A lysine on one of the target's helices sits amid the site examined here, with a glutamate beside it and strands and loops nearby. The target is a bacterial cytidyltransferase-like domain-containing protein, possibly a single domain of it, and the binder is a nanobody. All structures and outcomes here are computed, not measured, with binding predicted from how a model scores the interface.

Target sequence: MSENILVVGVFDLFHVGHLTLLEKSKALGDKLFIIVNGDKMTGEYKRTPYINENDRKRLIEALDIVDEAVISNEFDIKPYIEQFNITKIVHGDDWELNSYMEQIRCTPEYLAAQGCEIVMLPYTQGISTSALIKQIKQS

Starting nanobody sequence: QVQLVESGGGLVQSGDSLRLSCTASGRTSDIAFMGWYRQAPGKRRELVADISRRGNANYADSVKGRFTISRDNTKDTVYLQMNSLKPEDTAVYYCNAMVRYETDHYWGKGTQVTVSS

This is the structural model for those sequences.
């Protein structure tokens, strides 16, 4: 049975921290699926990404470890869990697990029924989109 | 099963260098990442550095530029070169391995590094 891995993120100003998360995620299974958070959704809760959603998806798709990427402007990811038969959802450990489950509109009961679990991986420190933006603005 | 054995810890002065090594045995062909975490008394265990089988390394902010991780896949061994050591680097350093398809990591028993001022 295939282990299908899902990672959800904005992936704006793609950097090695993003790449490392995806590499570790791929190591957990056979196929890696990415949801790229859309410009509309991201602009409502954070800031409009510097790189538009289609270009961000194209950059992600160029990675040989990525099997498929889609754009979504919805927090609820259950349709993709079902469509891609996702068995593991990977996120950095910079979020509290229960808060992350609420963000993606998934309960422990739903995930168990789908044969799906959330895996928290250590967040790569030393580079982040926010730190890069700050450095650029100060230069 | 994977077993991890660390060596190289010790007591040194501020500004000194140490080199840690960790050798893996067992199902070593399935190890995707090897690396080091550290834990100081009363603090949470934190990532120091790790490295993929292909040699892609990641570092914590606090050690970047001072520590270098490397990996010898023929010996299933990972090395941590720790330069310009500071008292804040004092901790037990644990070897860690991430095995393909497994969500739980493997851990060594740890090696003490103590940096006096």
């Amino acid at each position: 049975m295939s282990e299908n891995i899902l990672v959800v993120g904005v992936f704006d100003l793609f950097h090695v921290g993003h790449l490392t998360l995806l590499e570790k995620s791929k190591a957990l299974g056979d196929k890696l699926f990415i949801i790229v958070n859309g410009d509309k959704m991201t602009g409502e809760y954070k800031r409009t990404p510097y790189i538009n959603e289609n270009d961000r998806k194209r950059l992600i798709e160029a990675l040989d470890i990525v099997d498929e990427a889609v754009i979504s402007n919805e927090f609820d990811i259950k349709p993709y869990i079902e469509q891609f038969n996702i068995t593991k959802i990977v996120h950095g450990d910079d979020w509290e697990l229960n808060s992350y489950m609420e963000q993606i509109r998934c309960t422990p009961e739903y995930l168990a029924a789908q044969g799906c679990e959330i895996v928290m991986l250590p967040y790569t420190q030393g580079i982040s989109t926010s730190a890069l933006i700050k450095q650029i603005k100060q230069s | 099963q994977v077993q991890l054995v660390e060596s190289g810890g010790g007591l040194v002065q501020s500004g000194d260098s140490l080199r840690l090594s960790c050798t893996a045995s067992g199902r070593t062909s399935d190890i995707a990442f090897m690396g080091w975490y550290r834990q100081a008394p009363g603090k949470r265990r934190e990532l120091v550095a790790d490295i993929s089988r292909r040699g892609n390394a990641n570092y914590a902010d606090s050690v970047k530029g001072r520590f270098t991780i490397s990996r010898d896949n023929t010996k299933d061994t990972v090395y941590l070169q720790m330069n310009s050591l500071k008292p804040e680097d004092t901790a037990v350093y644990y070897c860690n391995a991430m095995v393909r398809y497994e969500t739980d990591h493997y851990w060594g028993k740890g090696t003490q590094v103590t940096v006096s001022s």

Residues are numbered sequentially along each chain, not by an antibody scheme. The lysine is the target's Lys24, and it starts out surrounded by the binder's Phe33, Asp50 and Met98. Each variant is made from, and compared with, the best design so far, called the parent.

What happens when the binder's tyrosine 101, in CDR3, is changed to phenylalanine? Predicted affinity falls sharply. Tyr101 lies against the target's Glu3, Gly29 and Asp30, makes a backbone-to-backbone hydrogen bond with Ala27, and also hydrogen bonds to Asp30. With Phe101, the model cannot place the nanobody reliably. Only a hydroxyl has been removed, which suggests that a polar tip matters beside this acidic patch. The tyrosine stays.

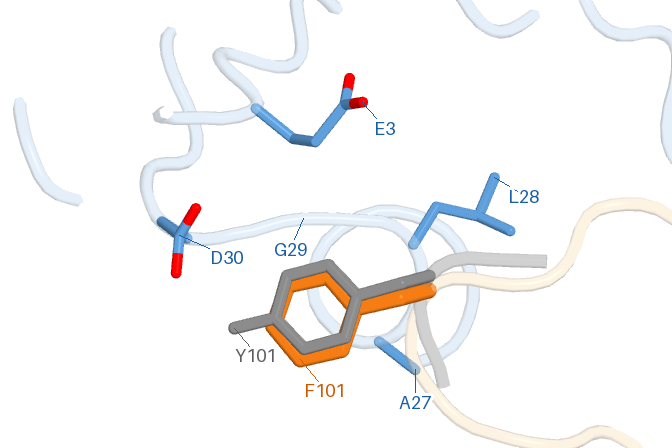
Tyrosine 101 to phenylalanine, with the old side chain in gray, the new one in orange, and the target's Glu3, Ala27 and Asp30 among the residues in blue. In every panel, a dashed line is a polar contact in that particular model; some don't hold up in repeat predictions, and the text doesn't count them.

How does changing the same tyrosine 101 to lysine compare? The variant scores about level with the parent. Lys101 keeps the backbone bond to the target's Ala27, rests along Leu28 and Gly29, and forms a salt bridge with Asp30. That charge pair plausibly makes up for the missing ring and its contact with Glu3. With no clear gain, the parent is unchanged.

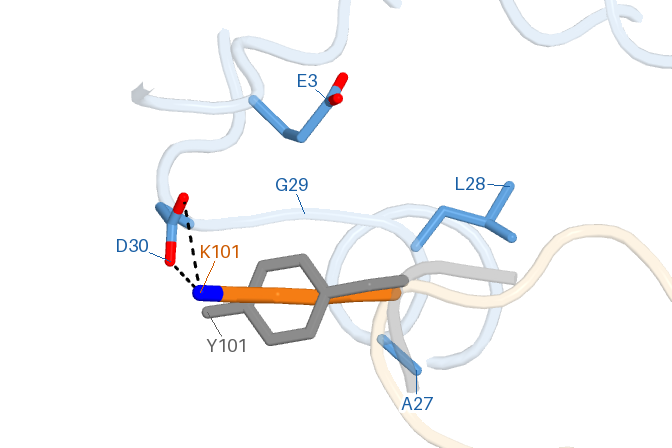
Tyrosine 101 to lysine, shown with the target's Glu3, Ala27, Leu28, Gly29 and Asp30.

What comes of phenylalanine 33 to tryptophan, in the binder's CDR1? This substitution is predicted to boost binding. Phe33 sits against the target's Glu23 and Lys24, whereas Trp33 keeps Lys24 and trades Glu23 for Thr20, a turn away along the helix. The larger ring probably covers this helical face better, including the hydrocarbon stem of the lysine. Trp33 is carried forward.

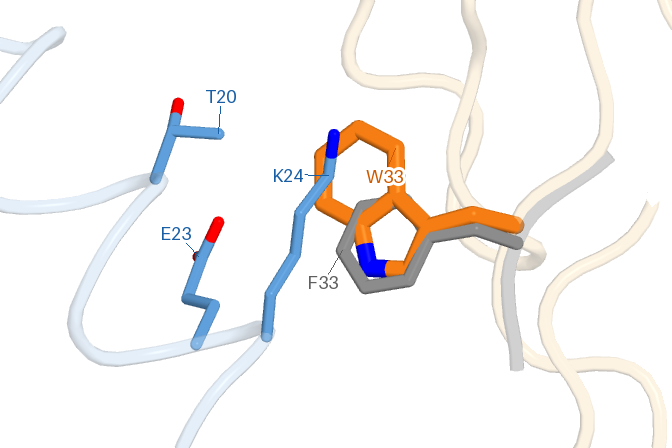
Phenylalanine 33 to tryptophan, shown with the target's Thr20, Glu23 and Lys24.

What does arginine 100 to proline do in CDR3? The variant is far inferior by the score. Arg100 only grazes the target's Ala27, yet with Pro100 no dependable complex emerges. Proline restricts the backbone and lacks an amide hydrogen, so it may distort the loop just where the binder's Tyr101 pairs with Ala27. Arginine is retained.

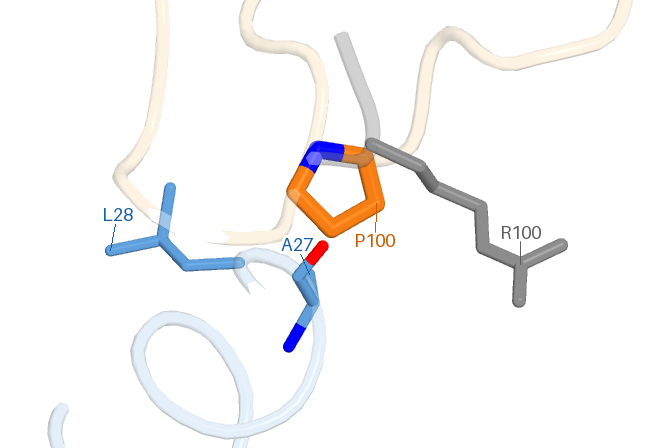
Arginine 100 to proline, laid onto the parent's pose near the target's Ala27 and Leu28.

And aspartate 50 to serine, in the binder's CDR2? Predicted affinity drops steeply. Asp50 forms a salt bridge with the target's Lys24, and with Ser50 the binding mode becomes uncertain. A short, neutral side chain cannot balance the lysine's charge, which is the likely cause. Asp50 remains.

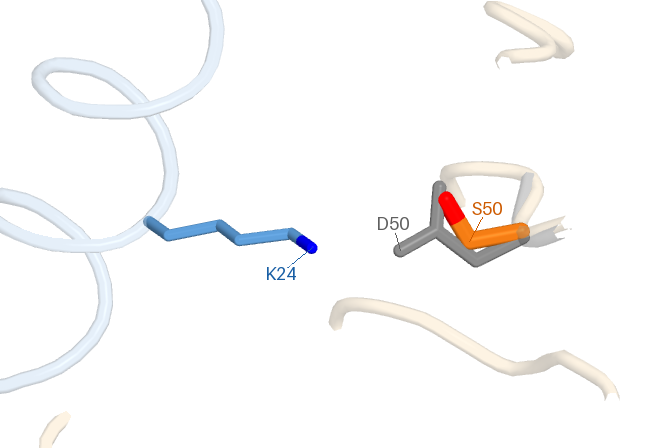
Aspartate 50 to serine, laid onto the parent's pose beside the target's Lys24.

How does threonine 103 to serine, in CDR3, fare? It scores above the parent. Thr103 leans on the target's Lys88 and Val119, while Ser103 stays against Val119 and hydrogen bonds to Glu117. Elsewhere, the backbone of the binder's Tyr101 gains a hydrogen bond to Lys88, and framework residue Leu47 meets the target's Thr124. Shedding a methyl group may let the loop settle more closely against these strands. Ser103 joins Trp33 in the new parent.

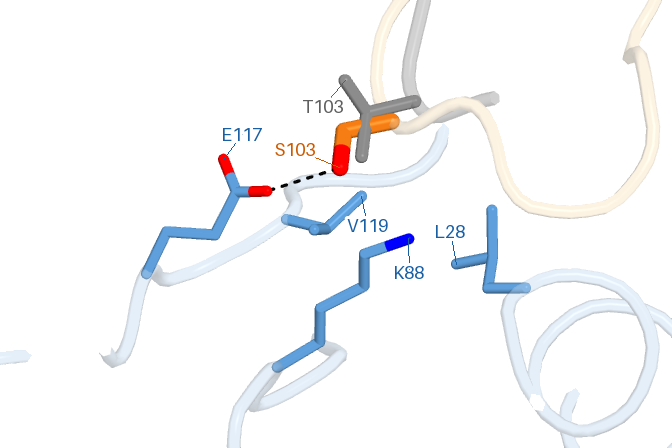
Threonine 103 to serine, shown with the target's Leu28, Lys88, Glu117 and Val119.

What follows from tyrosine 101 to methionine? The substitution is predicted to diminish binding. Met101 preserves the backbone bonds to the target's Ala27 and Lys88 and still touches Glu3 and Gly29, but loses Leu28 and all contact with Asp30. A flexible, nonpolar chain seems able to occupy the space without satisfying the aspartate. Tyr101 is kept.

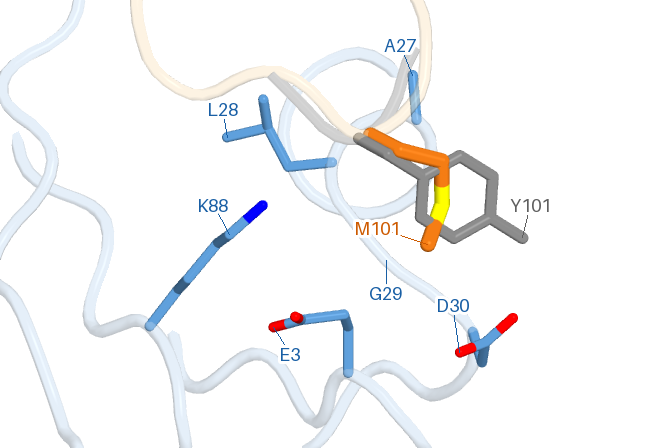
Tyrosine 101 to methionine, shown with the target's Glu3, Ala27, Asp30 and Lys88.

What if arginine 100 to tryptophan is combined with serine 103 to arginine? Together they score far below the parent, and the model finds no trustworthy pose. Arg100 has just a glancing contact with the target's Ala27, whereas Ser103 engages Glu117 and Val119. A long cation at 103 could be crowded or repelled near the target's Lys88, and a bulky ring at 100 could disturb the loop. Their effects cannot be separated, and neither is adopted.

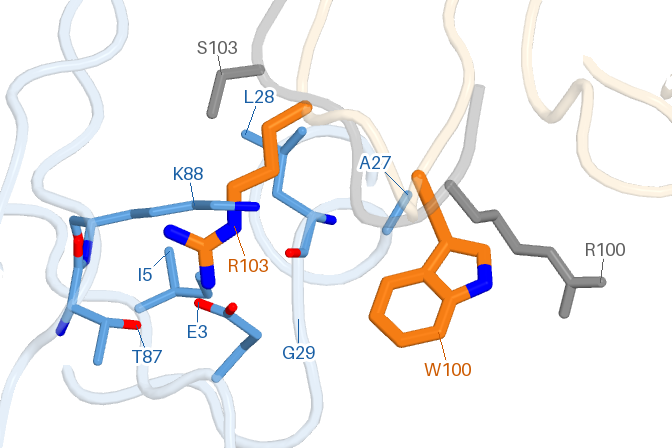
Arginine 100 to tryptophan and serine 103 to arginine, laid onto the parent's pose near the target's Ala27, Leu28 and Lys88.

Where does glutamate 102 to tyrosine, also in CDR3, lead? It brings a large fall in predicted affinity. Glu102 only brushes the target's Leu28 and Lys88, and Tyr102 brushes Leu28 alone. The binder's Trp33 picks up Glu23, while Leu47 loses Thr124. These modest shifts do not explain so large a loss, though a negative charge near Lys88 may be useful. The glutamate stays.

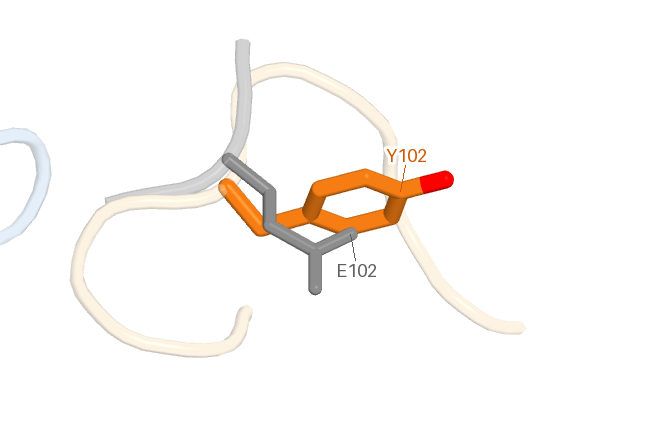
Glutamate 102 to tyrosine, with no target residue close enough to be drawn.

How do arginine 100 to lysine and tyrosine 101 to lysine behave together? The pair is inferior by the score. Lys100 skims the target's Ala27 much as arginine does. Lys101 keeps the backbone bonds and forms a salt bridge with Asp30 but gives up Glu3, and the binder's framework Asp61 loses touch with Gly126. This variant alone cannot say which lysine is responsible, and the parent stands.

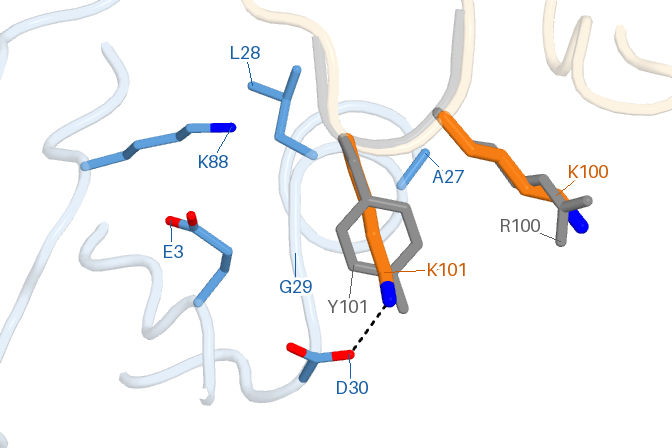
Arginine 100 to lysine and tyrosine 101 to lysine, shown with the target's Glu3, Ala27, Asp30 and Lys88.

What about tyrosine 101 to lysine alongside histidine 105 to glutamine, both in CDR3? Predicted affinity is essentially unchanged. Lys101 again pairs with the target's Asp30. His105 rests on Pro122, whereas Gln105 makes only faint contact with Leu121 and Pro122. The binder's Trp33 gains Glu23, and Ser103 gains a hydrogen bond to Lys88 while leaving Val119. Gains and losses may cancel, and neither substitution is taken up here.

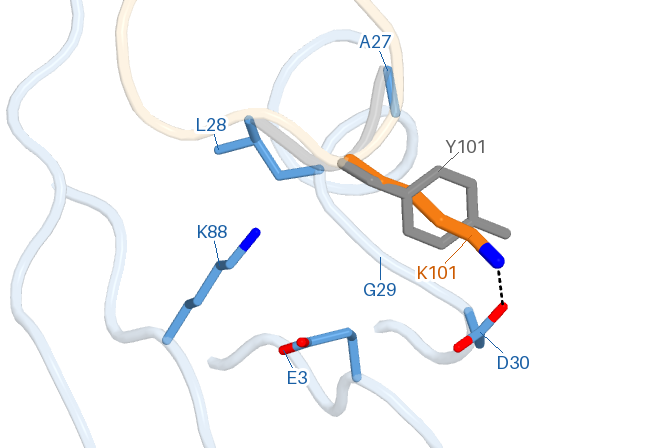
Tyrosine 101 to lysine, shown with the target's Glu3, Ala27, Leu28, Asp30 and Lys88.

What does tyrosine 101 to lysine do by itself in the present parent? It scores below the parent. Lys101 makes the same salt bridge with the target's Asp30 and the same backbone bonds to Ala27 and Lys88, and lacks tyrosine's contact with Glu3. Since it was neutral in the starting design, its effect appears to depend on the rest of the binder. The result also hints that Gln105 offsets a cost in the previous variant, and that the double lysine loss need not come from Lys100. Tyrosine is retained.

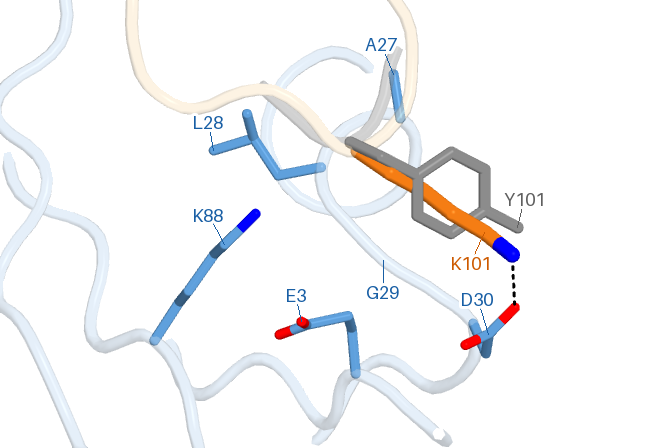
Tyrosine 101 to lysine, shown with the target's Glu3, Ala27, Gly29, Asp30 and Lys88.

What results from arginine 54 to glutamate, in CDR2, together with histidine 105 to glutamine? Predicted affinity rises. Neither Arg54 nor Glu54 has a lasting contact with the target, and Gln105 lies against the target's Pro122 as His105 does, so the contacts do not account for the gain. The preceding comparison points toward the glutamine, but the charge reversal at 54 could also contribute. Both substitutions are carried forward.

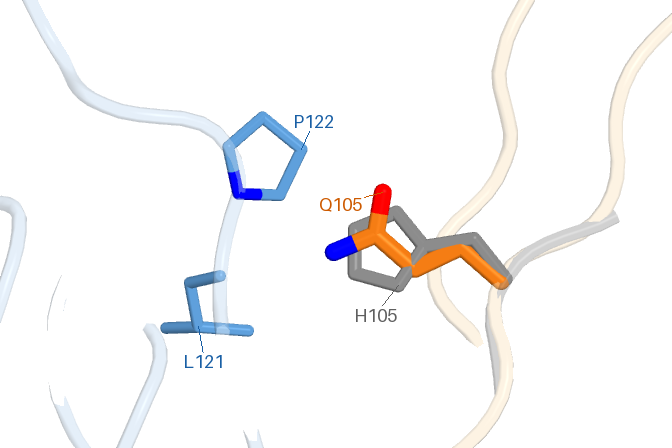
Histidine 105 to glutamine, shown with the target's Leu121 and Pro122.

What is the effect of glutamate 102 to threonine? The variant is markedly inferior by the score. Thr102, like Glu102, makes only marginal contact with the target's Leu28 and Lys88, but the binder's framework Arg44 loses a salt bridge with the target's Asp93. Both a large and a small neutral replacement score poorly, suggesting that the glutamate helps through its charge or by shaping the loop. Glu102 remains.

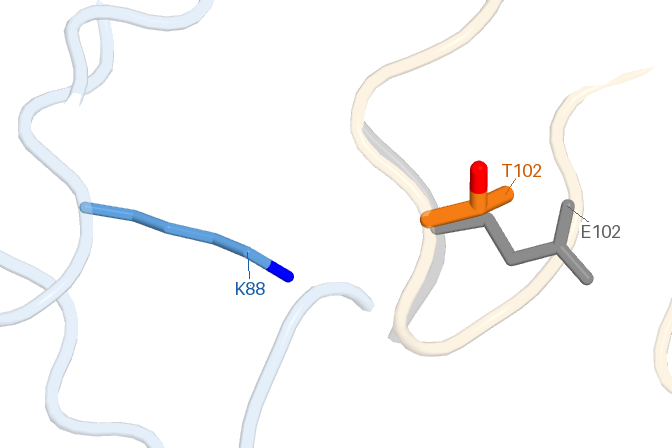
Glutamate 102 to threonine, shown with the target's Lys88.

How does aspartate 50 to threonine turn out? It is predicted to diminish binding greatly. Asp50 pairs with the target's Lys24, while Thr50 leaves the model without a convincing pose. As with serine, a hydroxyl appears to be no substitute for a carboxylate facing this lysine. The aspartate is kept.

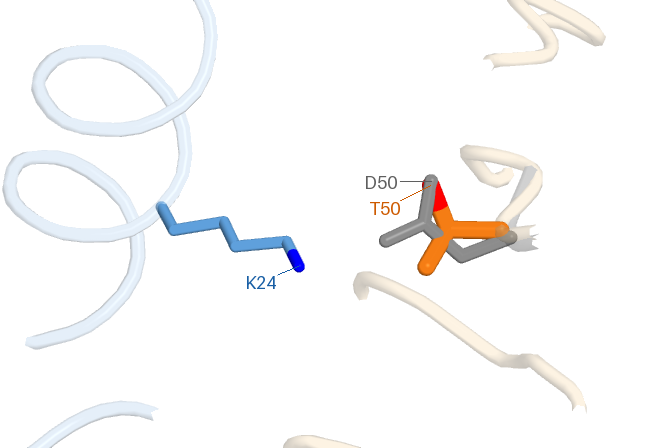
Aspartate 50 to threonine, laid onto the parent's pose beside the target's Lys24.

And tyrosine 101 to isoleucine? Predicted affinity falls a long way. Tyr101 spans the target's Glu3, Gly29 and Asp30 and bonds through its backbone to Ala27 and Lys88, but with Ile101 no reliable placement is found. Isoleucine offers Asp30 no polar partner, and its branched shape may fit less readily than flexible methionine. The parent is unchanged.

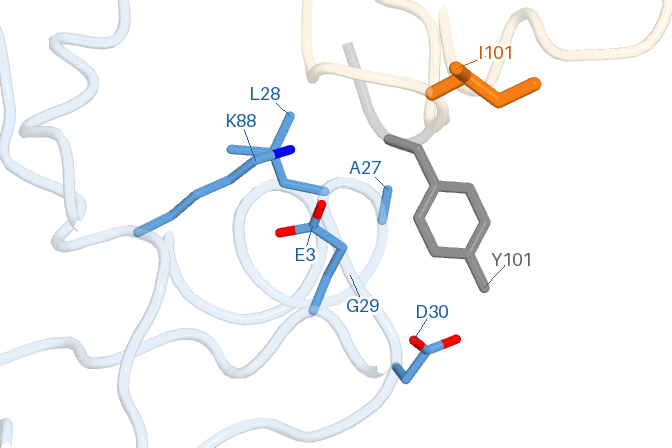
Tyrosine 101 to isoleucine, laid onto the parent's pose near the target's Glu3, Ala27, Asp30 and Lys88.

Which design comes out best overall? It carries phenylalanine 33 to tryptophan, arginine 54 to glutamate, threonine 103 to serine and histidine 105 to glutamine. It scores far above the starting nanobody, and its interface is predicted with confidence.

Final nanobody sequence: QVQLVESGGGLVQSGDSLRLSCTASGRTSDIAWMGWYRQAPGKRRELVADISREGNANYADSVKGRFTISRDNTKDTVYLQMNSLKPEDTAVYYCNAMVRYESDQYWGKGTQVTVSS

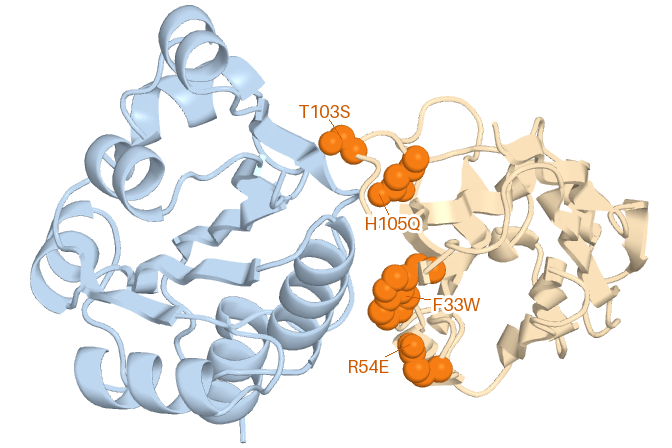
The whole final complex, with the target in pale blue, the binder in pale orange, and the side chains that differ from the start as orange spheres.

What, then, does this target want from a binder? At the helix, the predictions favor an aspartate at binder position 50 to pair with Lys24, and a broad tryptophan ring at 33 over Thr20 and Lys24. The binder's Met98, never varied, also covers Lys24 and Leu28. In CDR3, they favor tyrosine at 101, which combines a ring with a hydrogen bond to the target's Asp30, and lysine there at best breaks even. They also favor glutamate at 102 and a small serine at 103, facing the target's Glu117 and Val119. Glu54 and Gln105 are favored as a pair, with their separate shares unresolved.

The binder's Tyr37, Arg44, Leu47, Asn58 and Asp61 extend the modelled interface to the target's Pro122, Asp93, Thr124, Thr20 and Gly126 respectively, though none is tested by substitution. The predictions argue against neutral replacements at 50 or 102, nonpolar side chains at 101, proline at 100, and the combination of tryptophan at 100 with arginine at 103.